The target was an isomerase from Megamimivirinae.

Target sequence: MTNTNIFITNINKETINNNNYRKVLYTTKDQQLVVMSLKPHEDIEFEIHHNNDQFIRIEKGKGMALIGKNHENKYLLEDDTCIIIPAGTYHQIINTSDTEYLKLYTIYSPPHHPKNKIDIRKPNESQKGGQNYDDKYHKYKQKYLSLKNKMNSQR

Starting nanobody, numbered sequentially along the chain: QVQLQESGGGLVQAGGSLRLSCAASGRTDGVKVMGWYRQAPGKEREFVATIIATIYPEYADSVKGRFTISRDNAKNTVYLQMNSLKPEDTAVYYCAAEKKTIGVVSNEEGSMDYWGQGTQVTVSS

A model of the two together, with the target as the first chain:
């Protein structure tokens, strides 16, 4: 199906009311609008988009952006913060709240995910492949995931 | 506006363990980073460990694998578990905190807004 029609929505309401980890709202040739909801301590895992710029806006919550191959730059995020991540930039977004969801929307330019995709829960976070990661990055990612799993399983 | 109170320092033999605590009080909302720095006699104060929120710890290379930082937001307290202590770990240990809503986070001493009085750790050989 082609996306030739105008799409109009209240993006704040769409974002706040979204309970899926990731939901593609609308896709055109050059842009893709996606809403996301991250549980406490959940993340958008460490990744790089070689061919897409990504705009992210926090509608509600507290987060952190880890930028660079070795997490060289760390930025705190709060309500109404935007960040633009150019193509070719390593990044990870983490919900830093112990109790609240992080509600955000993002625009990929050009599109990144399958049209109309809905991920009710975060896809398997261990699927980051490749032997071209340096050992330092792999070490930090494994440490973070182990800590996150322990915290999520706390009584 | 934020006050930091350390406890748990003392004298310990090499190979031993200590657990430091730092309780934050006052206006603690917005305290995103807490951590530990240490100063040995005749040296500049150096980074030991920080934690962002409760989930992102970082360590100086000299303490990795021996020290563990953790944080309990309900108690506004950060902990430093120090194992396999060496005489070179002897120092005054300072708790530090950064109050921030948005922007760059760093391990550098100059980024910390609040400091405790320090607690002495002495590791005998």
């Amino acid at each position: 199906m082609t996306n030739t029609n105008i799409f109009i929505t209240n993006i704040n309401k769409e974002t706040i009311n979204n309970n899926n980890y990731r939901k593609v709202l609308y896709t055109t040739k050059d842009q893709q609008l996606v809403v996301m909801s991250l549980k406490p301590h959940e993340d958008i895992e460490f990744e790089i988009h070689h061919n897409n710029d990504q705009f992210i806006r926090i509608e509600k919550g507290k987060g952190m952006a880890l930028i660079g191959k070795n997490h060289e730059n760390k930025y705190l995020l709060e309500d109404d913060t935007c960040i633009i991540i150019p193509a070719g930039t390593y990044h990870q977004i983490i919900n830093t709240s112990d109790t609240e969801y992080l509600k955000l929307y993002t625009i990929y330019s050009p599109p990144h995910h399958p049209k109309n995709k809905i991920d009710i829960r975060k896809p398997n976070e261990s699927q980051k492949g490749g032997q071209n990661y340096d050992d330092k990055y792999h070490k930090y990612k494994q440490k973070y995931l182990s800590l996150k799993n322990k915290m999520n399983s706390q009584r | 506006q934020v006050q930091l109170q350390e406890s748990g320092g003392g004298l310990v033999q090499a190979g031993g363990s200590l657990r430091l605590s730092c309780a934050a009080s006052g206006r603690t909302d917005g305290v995103k980073v807490m951590g530990w720095y240490r100063q040995a006699p005749g040296k500049e104060r150096e980074f030991v460990a920080t934690i962002i929120a409760t989930i992102y710890p970082e360590y100086a290379d000299s303490v990795k694998g021996r020290f563990t930082i953790s944080r309990d937001n309900a108690k506004n307290t950060v902990y430093l578990q120090m194992n396999s202590l060496k005489p070179e770990d002897t120092a005054v240990y300072y708790c530090a905190a950064e109050k921030k809503t948005i922007g760059v986070v760093s391990n550098e001493e100059g980024s910390m807004d609040y400091w405790g009085q320090g607690t002495q750790v002495t590791v005998s050989s």

All structures and outcomes here were computed predictions, and none was confirmed by experiment.

## Mutant 1: p.Thr101Pro

With p.Thr101Pro in the binder's CDR3, predicted affinity was far lower than for the starting design, the first baseline. Thr101 had only grazed target Leu76, Leu77 and Glu78, yet the mutant could not be placed reliably. Proline restricts the backbone and may have distorted the loop.

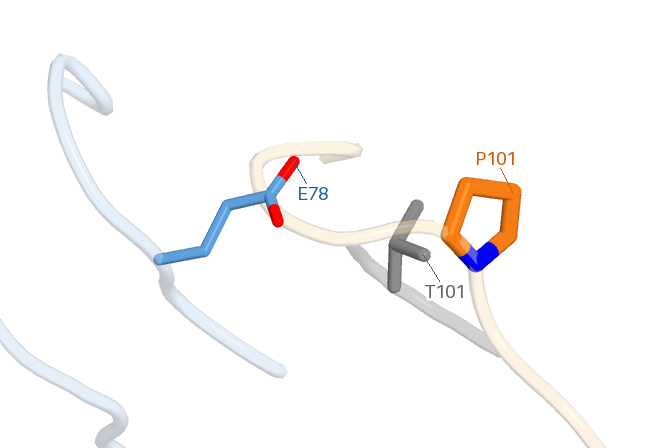
p.Thr101Pro laid onto the baseline pose near target Glu78, with the old side chain gray, the new one orange and target residues blue. In every panel, a dashed line is a polar contact in that particular model; a bond that most other predictions lack is treated as absent in the text.

## Mutant 2: p.Ile55Phe

The CDR2 mutation p.Ile55Phe came out far behind in the prediction. Ile55 had rested against target His41 and Thr96, whereas the mutant had no dependable binding position. The larger, rigid ring may not have fitted the same space.

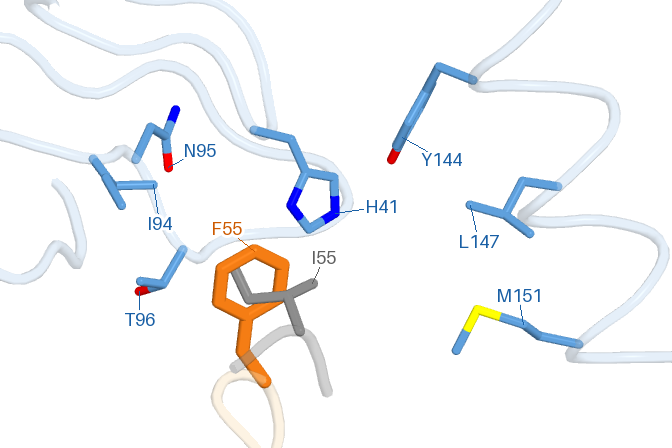
p.Ile55Phe with target residues including His41, Ile94 and Thr96.

## Mutant 3: p.Tyr56Met

Next door, p.Tyr56Met sharply reduced predicted binding. The tyrosine had lain against target Met64, Leu66 and Lys74 and hydrogen-bonded to His71. Methionine is hydrophobic but offers neither a flat ring nor a hydroxyl, which may be why no convincing complex emerged.

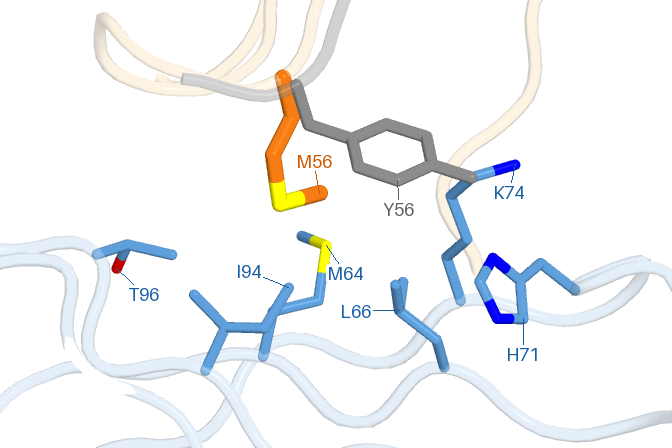
p.Tyr56Met with target residues including Met64, Leu66, His71 and Lys74.

## Mutant 4: p.Gly103Asn

After p.Gly103Asn in CDR3, the modelled interface deteriorated badly. Gly103 had formed a main-chain hydrogen bond with Leu76, in a target strand, and the mutant's placement was uncertain. Such a close approach between backbones may leave little room for a side chain.

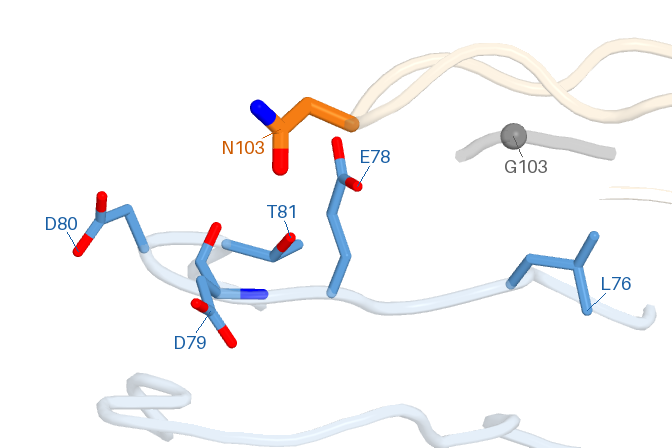
p.Gly103Asn laid onto the baseline pose, with target residues including Leu76, Glu78 and Thr81.

## Mutant 5: p.Ile102Phe

The CDR3 mutation p.Ile102Phe came out far ahead in the prediction and joined the baseline. Isoleucine had touched target Thr81, and phenylalanine kept that contact while also reaching Glu78. The neighbouring binder residue, Thr101, gained a hydrogen bond to that glutamate too. The broad ring probably covered this patch of strand and loop more fully.

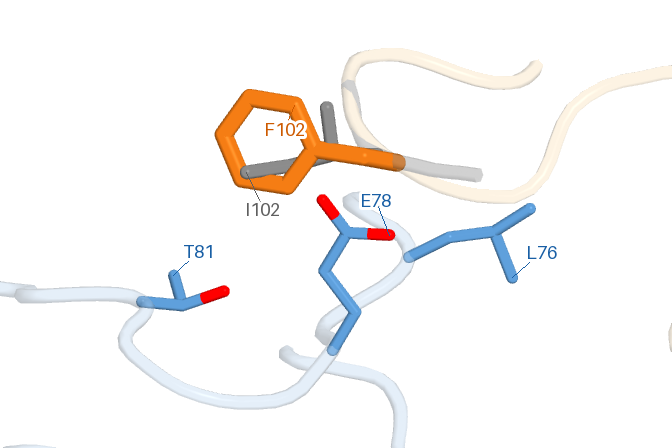
p.Ile102Phe with target Leu76, Glu78 and Thr81.

## Mutant 6: p.Val104Glu

With p.Val104Glu, further along CDR3, predicted affinity was higher, and the mutation was carried forward alongside Phe102. Like valine, glutamate leaned on target Tyr75, but it added a hydrogen bond to target Asn73. A longer, more polar side chain seemed to suit this spot, though the new bond was not necessarily the reason.

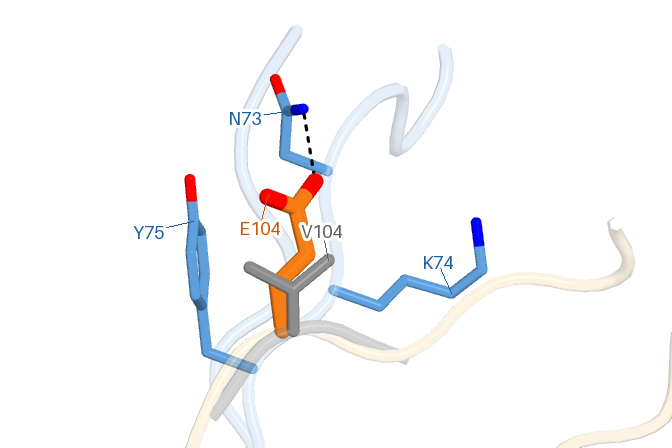
p.Val104Glu with target Asn73, Lys74 and Tyr75.

## Mutant 7: p.Tyr56Gln

Back in CDR2, p.Tyr56Gln left predicted binding greatly reduced. Glutamine still met target Met64, Leu66 and Lys74, but the hydrogen bond to His71 disappeared and the binder shifted. A flexible amide was probably a poor substitute for an aromatic ring on this largely hydrophobic surface.

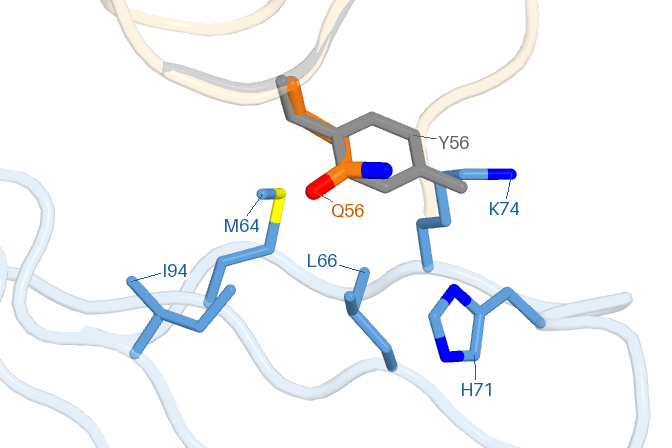
p.Tyr56Gln with the baseline laid onto the new pose, near target Met64, Leu66, His71 and Lys74.

## Mutant 8: p.Glu104His

In CDR3, p.Glu104His left predicted binding essentially unchanged, so Glu104 stayed. Histidine kept the contact with target Tyr75 but made no hydrogen bond to target Asn73. That bond therefore looked dispensable, and the advantage over valine may have come from the reach or polarity that glutamate and histidine share.

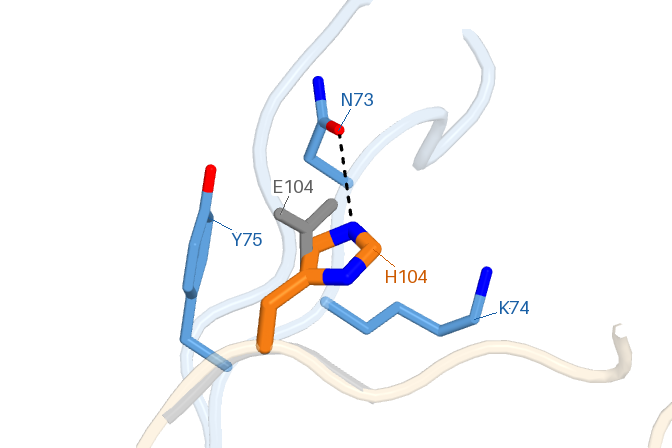
p.Glu104His with target Asn73, Lys74 and Tyr75.

## Mutant 9: p.Ile55Leu

After p.Ile55Leu in CDR2, the modelled interface deteriorated severely. In the baseline, Ile55 nestled against target His41, Ile94 and Thr96. Leucine, in a displaced binder, only brushed target His41, Leu147 and Met151. Binder Ala53 also lost its contact with target Thr96, and binder Thr54 and framework Asn73 lost their hydrogen bonds to target Asp98. Leucine and isoleucine are the same size, so the position of the branch appeared to matter.

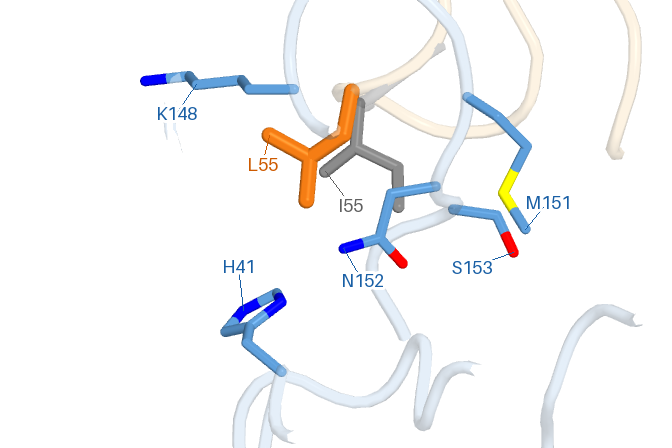
p.Ile55Leu with the baseline laid onto the new pose, near target residues including His41 and Met151.

## Mutant 10: p.Tyr56Trp

The CDR2 mutation p.Tyr56Trp gave a much lower predicted affinity. Tryptophan touched tyrosine's target partners and extended to Ile94 and Tyr137, but it did not hydrogen-bond to His71. The binder moved, separating its Thr54 from target Asp98 and its Ile55 from target His41. The bigger ring was apparently accommodated at its neighbours' expense.

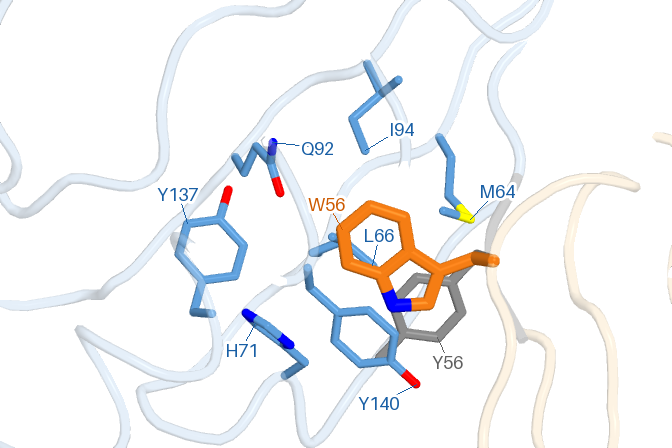
p.Tyr56Trp with target residues including Met64, Leu66, His71, Ile94 and Tyr137.

## Mutant 11: p.Thr54Ser

Also in CDR2, p.Thr54Ser came out about level in the prediction, and Thr54 was retained. Threonine had hydrogen-bonded to Asp98 in a target loop, while serine made no persistent contact despite also having a hydroxyl. On its own, that bond seemed to contribute little.

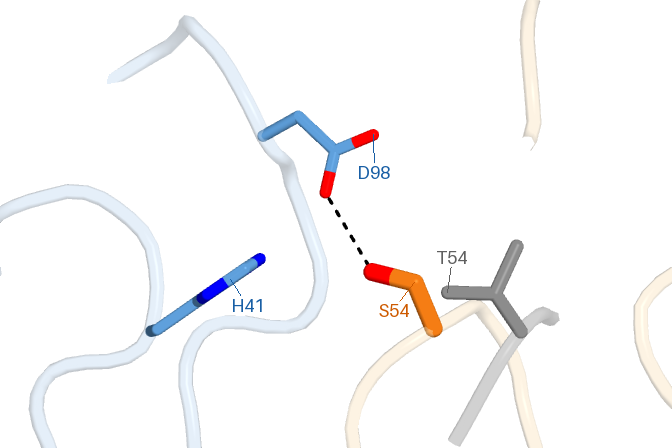
p.Thr54Ser with target His41 and Asp98.

## Mutant 12: p.Lys32Asn

After p.Lys32Asn in CDR1, the modelled interface improved, and this mutant became the baseline. Lys32 had touched target Leu76, but it also sat near the positive charge of target Lys62. Neutral asparagine preserved the Leu76 contact, so the gain plausibly came from relieving repulsion.

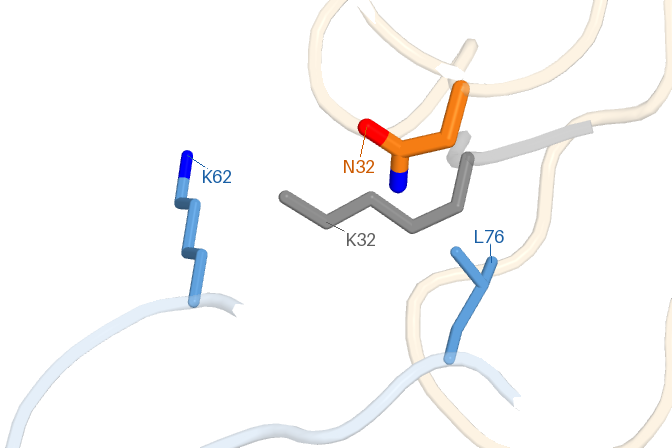
p.Lys32Asn with target Lys62 and Leu76.

## Mutant 13: p.Thr101Asn

With p.Thr101Asn in CDR3, predicted affinity stayed about the same, and the baseline stood. Threonine's hydrogen bond to target Glu78 gave way to glancing contacts with target Lys62, Leu76, Leu77 and Glu78. This suggested that the earlier gain from Phe102 owed more to the ring than to the accompanying bond.

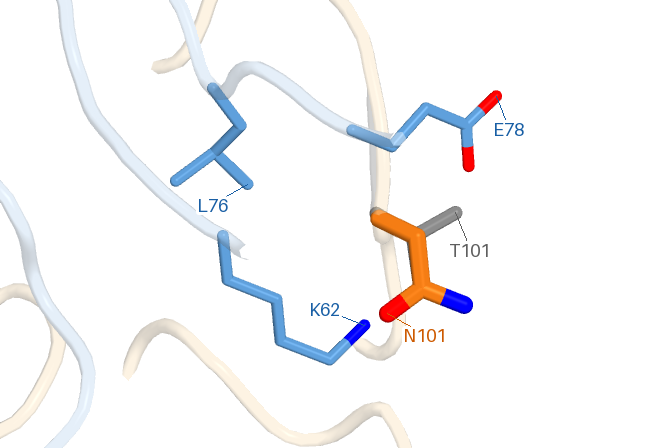
p.Thr101Asn with target Lys62, Leu76 and Glu78.

## Mutant 14: p.Phe102Asp

The CDR3 mutation p.Phe102Asp fell far behind in the prediction. Where phenylalanine had covered target Glu78 and Thr81, aspartate found no lasting partner, and the binder changed position. Losing the ring's surface was a likely cause, perhaps compounded by bringing a negative charge toward Glu78.

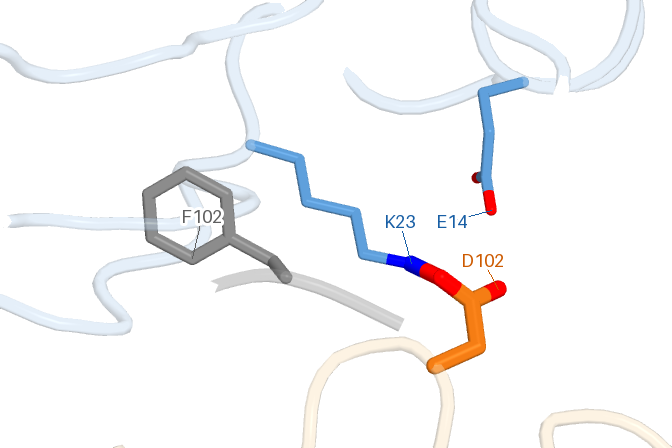
p.Phe102Asp with the baseline laid onto the new pose, showing target Glu14 and Lys23.

## Mutant 15: p.Thr101Asp

One residue earlier, p.Thr101Asp made no appreciable difference to predicted binding and was not kept. The hydrogen bond to target Glu78 was replaced by a close pairing of negative charges. The contacts did not explain why this carried no clear cost.

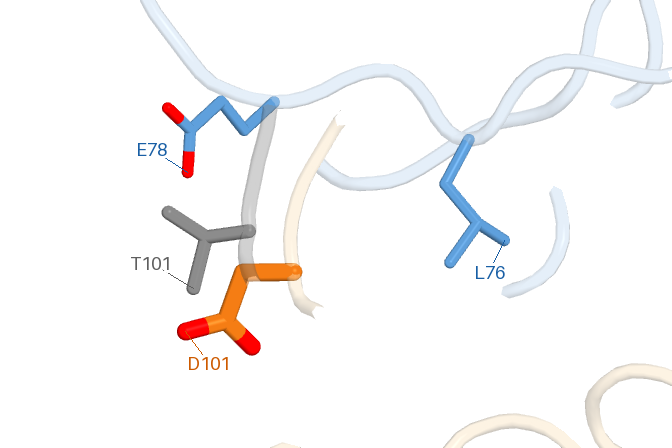
p.Thr101Asp with target Leu76 and Glu78.

## Mutant 16: p.Gly103Ala

With p.Gly103Ala in CDR3, predicted affinity was far lower. Glycine had bonded to the backbone of target Leu76, and adding just a methyl group left the complex unresolved. As with asparagine, the cause could have been crowding or a backbone shape that only glycine adopts easily.

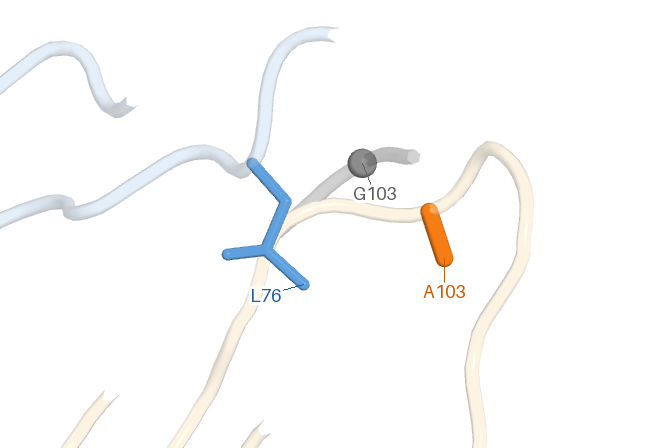
p.Gly103Ala laid onto the baseline pose beside target Leu76.

## The final design

The best design carried p.Lys32Asn, p.Ile102Phe and p.Val104Glu. It came out far ahead of the start in the prediction, with a confidently modelled interface.

Final sequence: QVQLQESGGGLVQAGGSLRLSCAASGRTDGVNVMGWYRQAPGKEREFVATIIATIYPEYADSVKGRFTISRDNAKNTVYLQMNSLKPEDTAVYYCAAEKKTFGEVSNEEGSMDYWGQGTQVTVSS

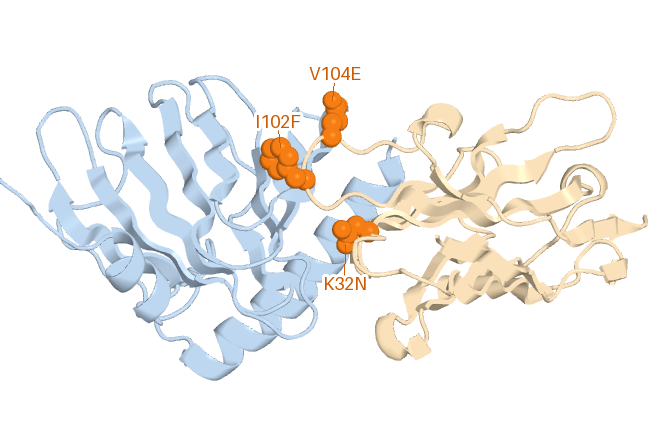
The final complex, with the target pale blue, the binder pale orange and the side chains that differ from the start as orange spheres.

## What this target wants from a binder

In CDR2, the predictions favored precise shapes: Ile55 against target His41, Ile94 and Thr96, and Tyr56 across target Met64, Leu66 and Lys74 with a hydrogen bond to His71. In CDR3, they favored an aromatic ring at 102, over target Glu78 and Thr81, and glycine at 103, against the backbone of target Leu76. Binder Val105 and Glu58 held target Lys74 through a backbone hydrogen bond and a salt bridge, respectively, though neither was varied.

Around this core, the predictions preferred neutral asparagine to lysine at binder position 32, near target Lys62, and a longer polar residue such as glutamate or histidine at 104. The hydrogen bonds from binder residues 54, 101 and 104 each appeared expendable. The changes to avoid, by these predictions, were proline at 101, aspartate at 102, a side chain at 103, and even conservative-looking replacements for Ile55 or Tyr56.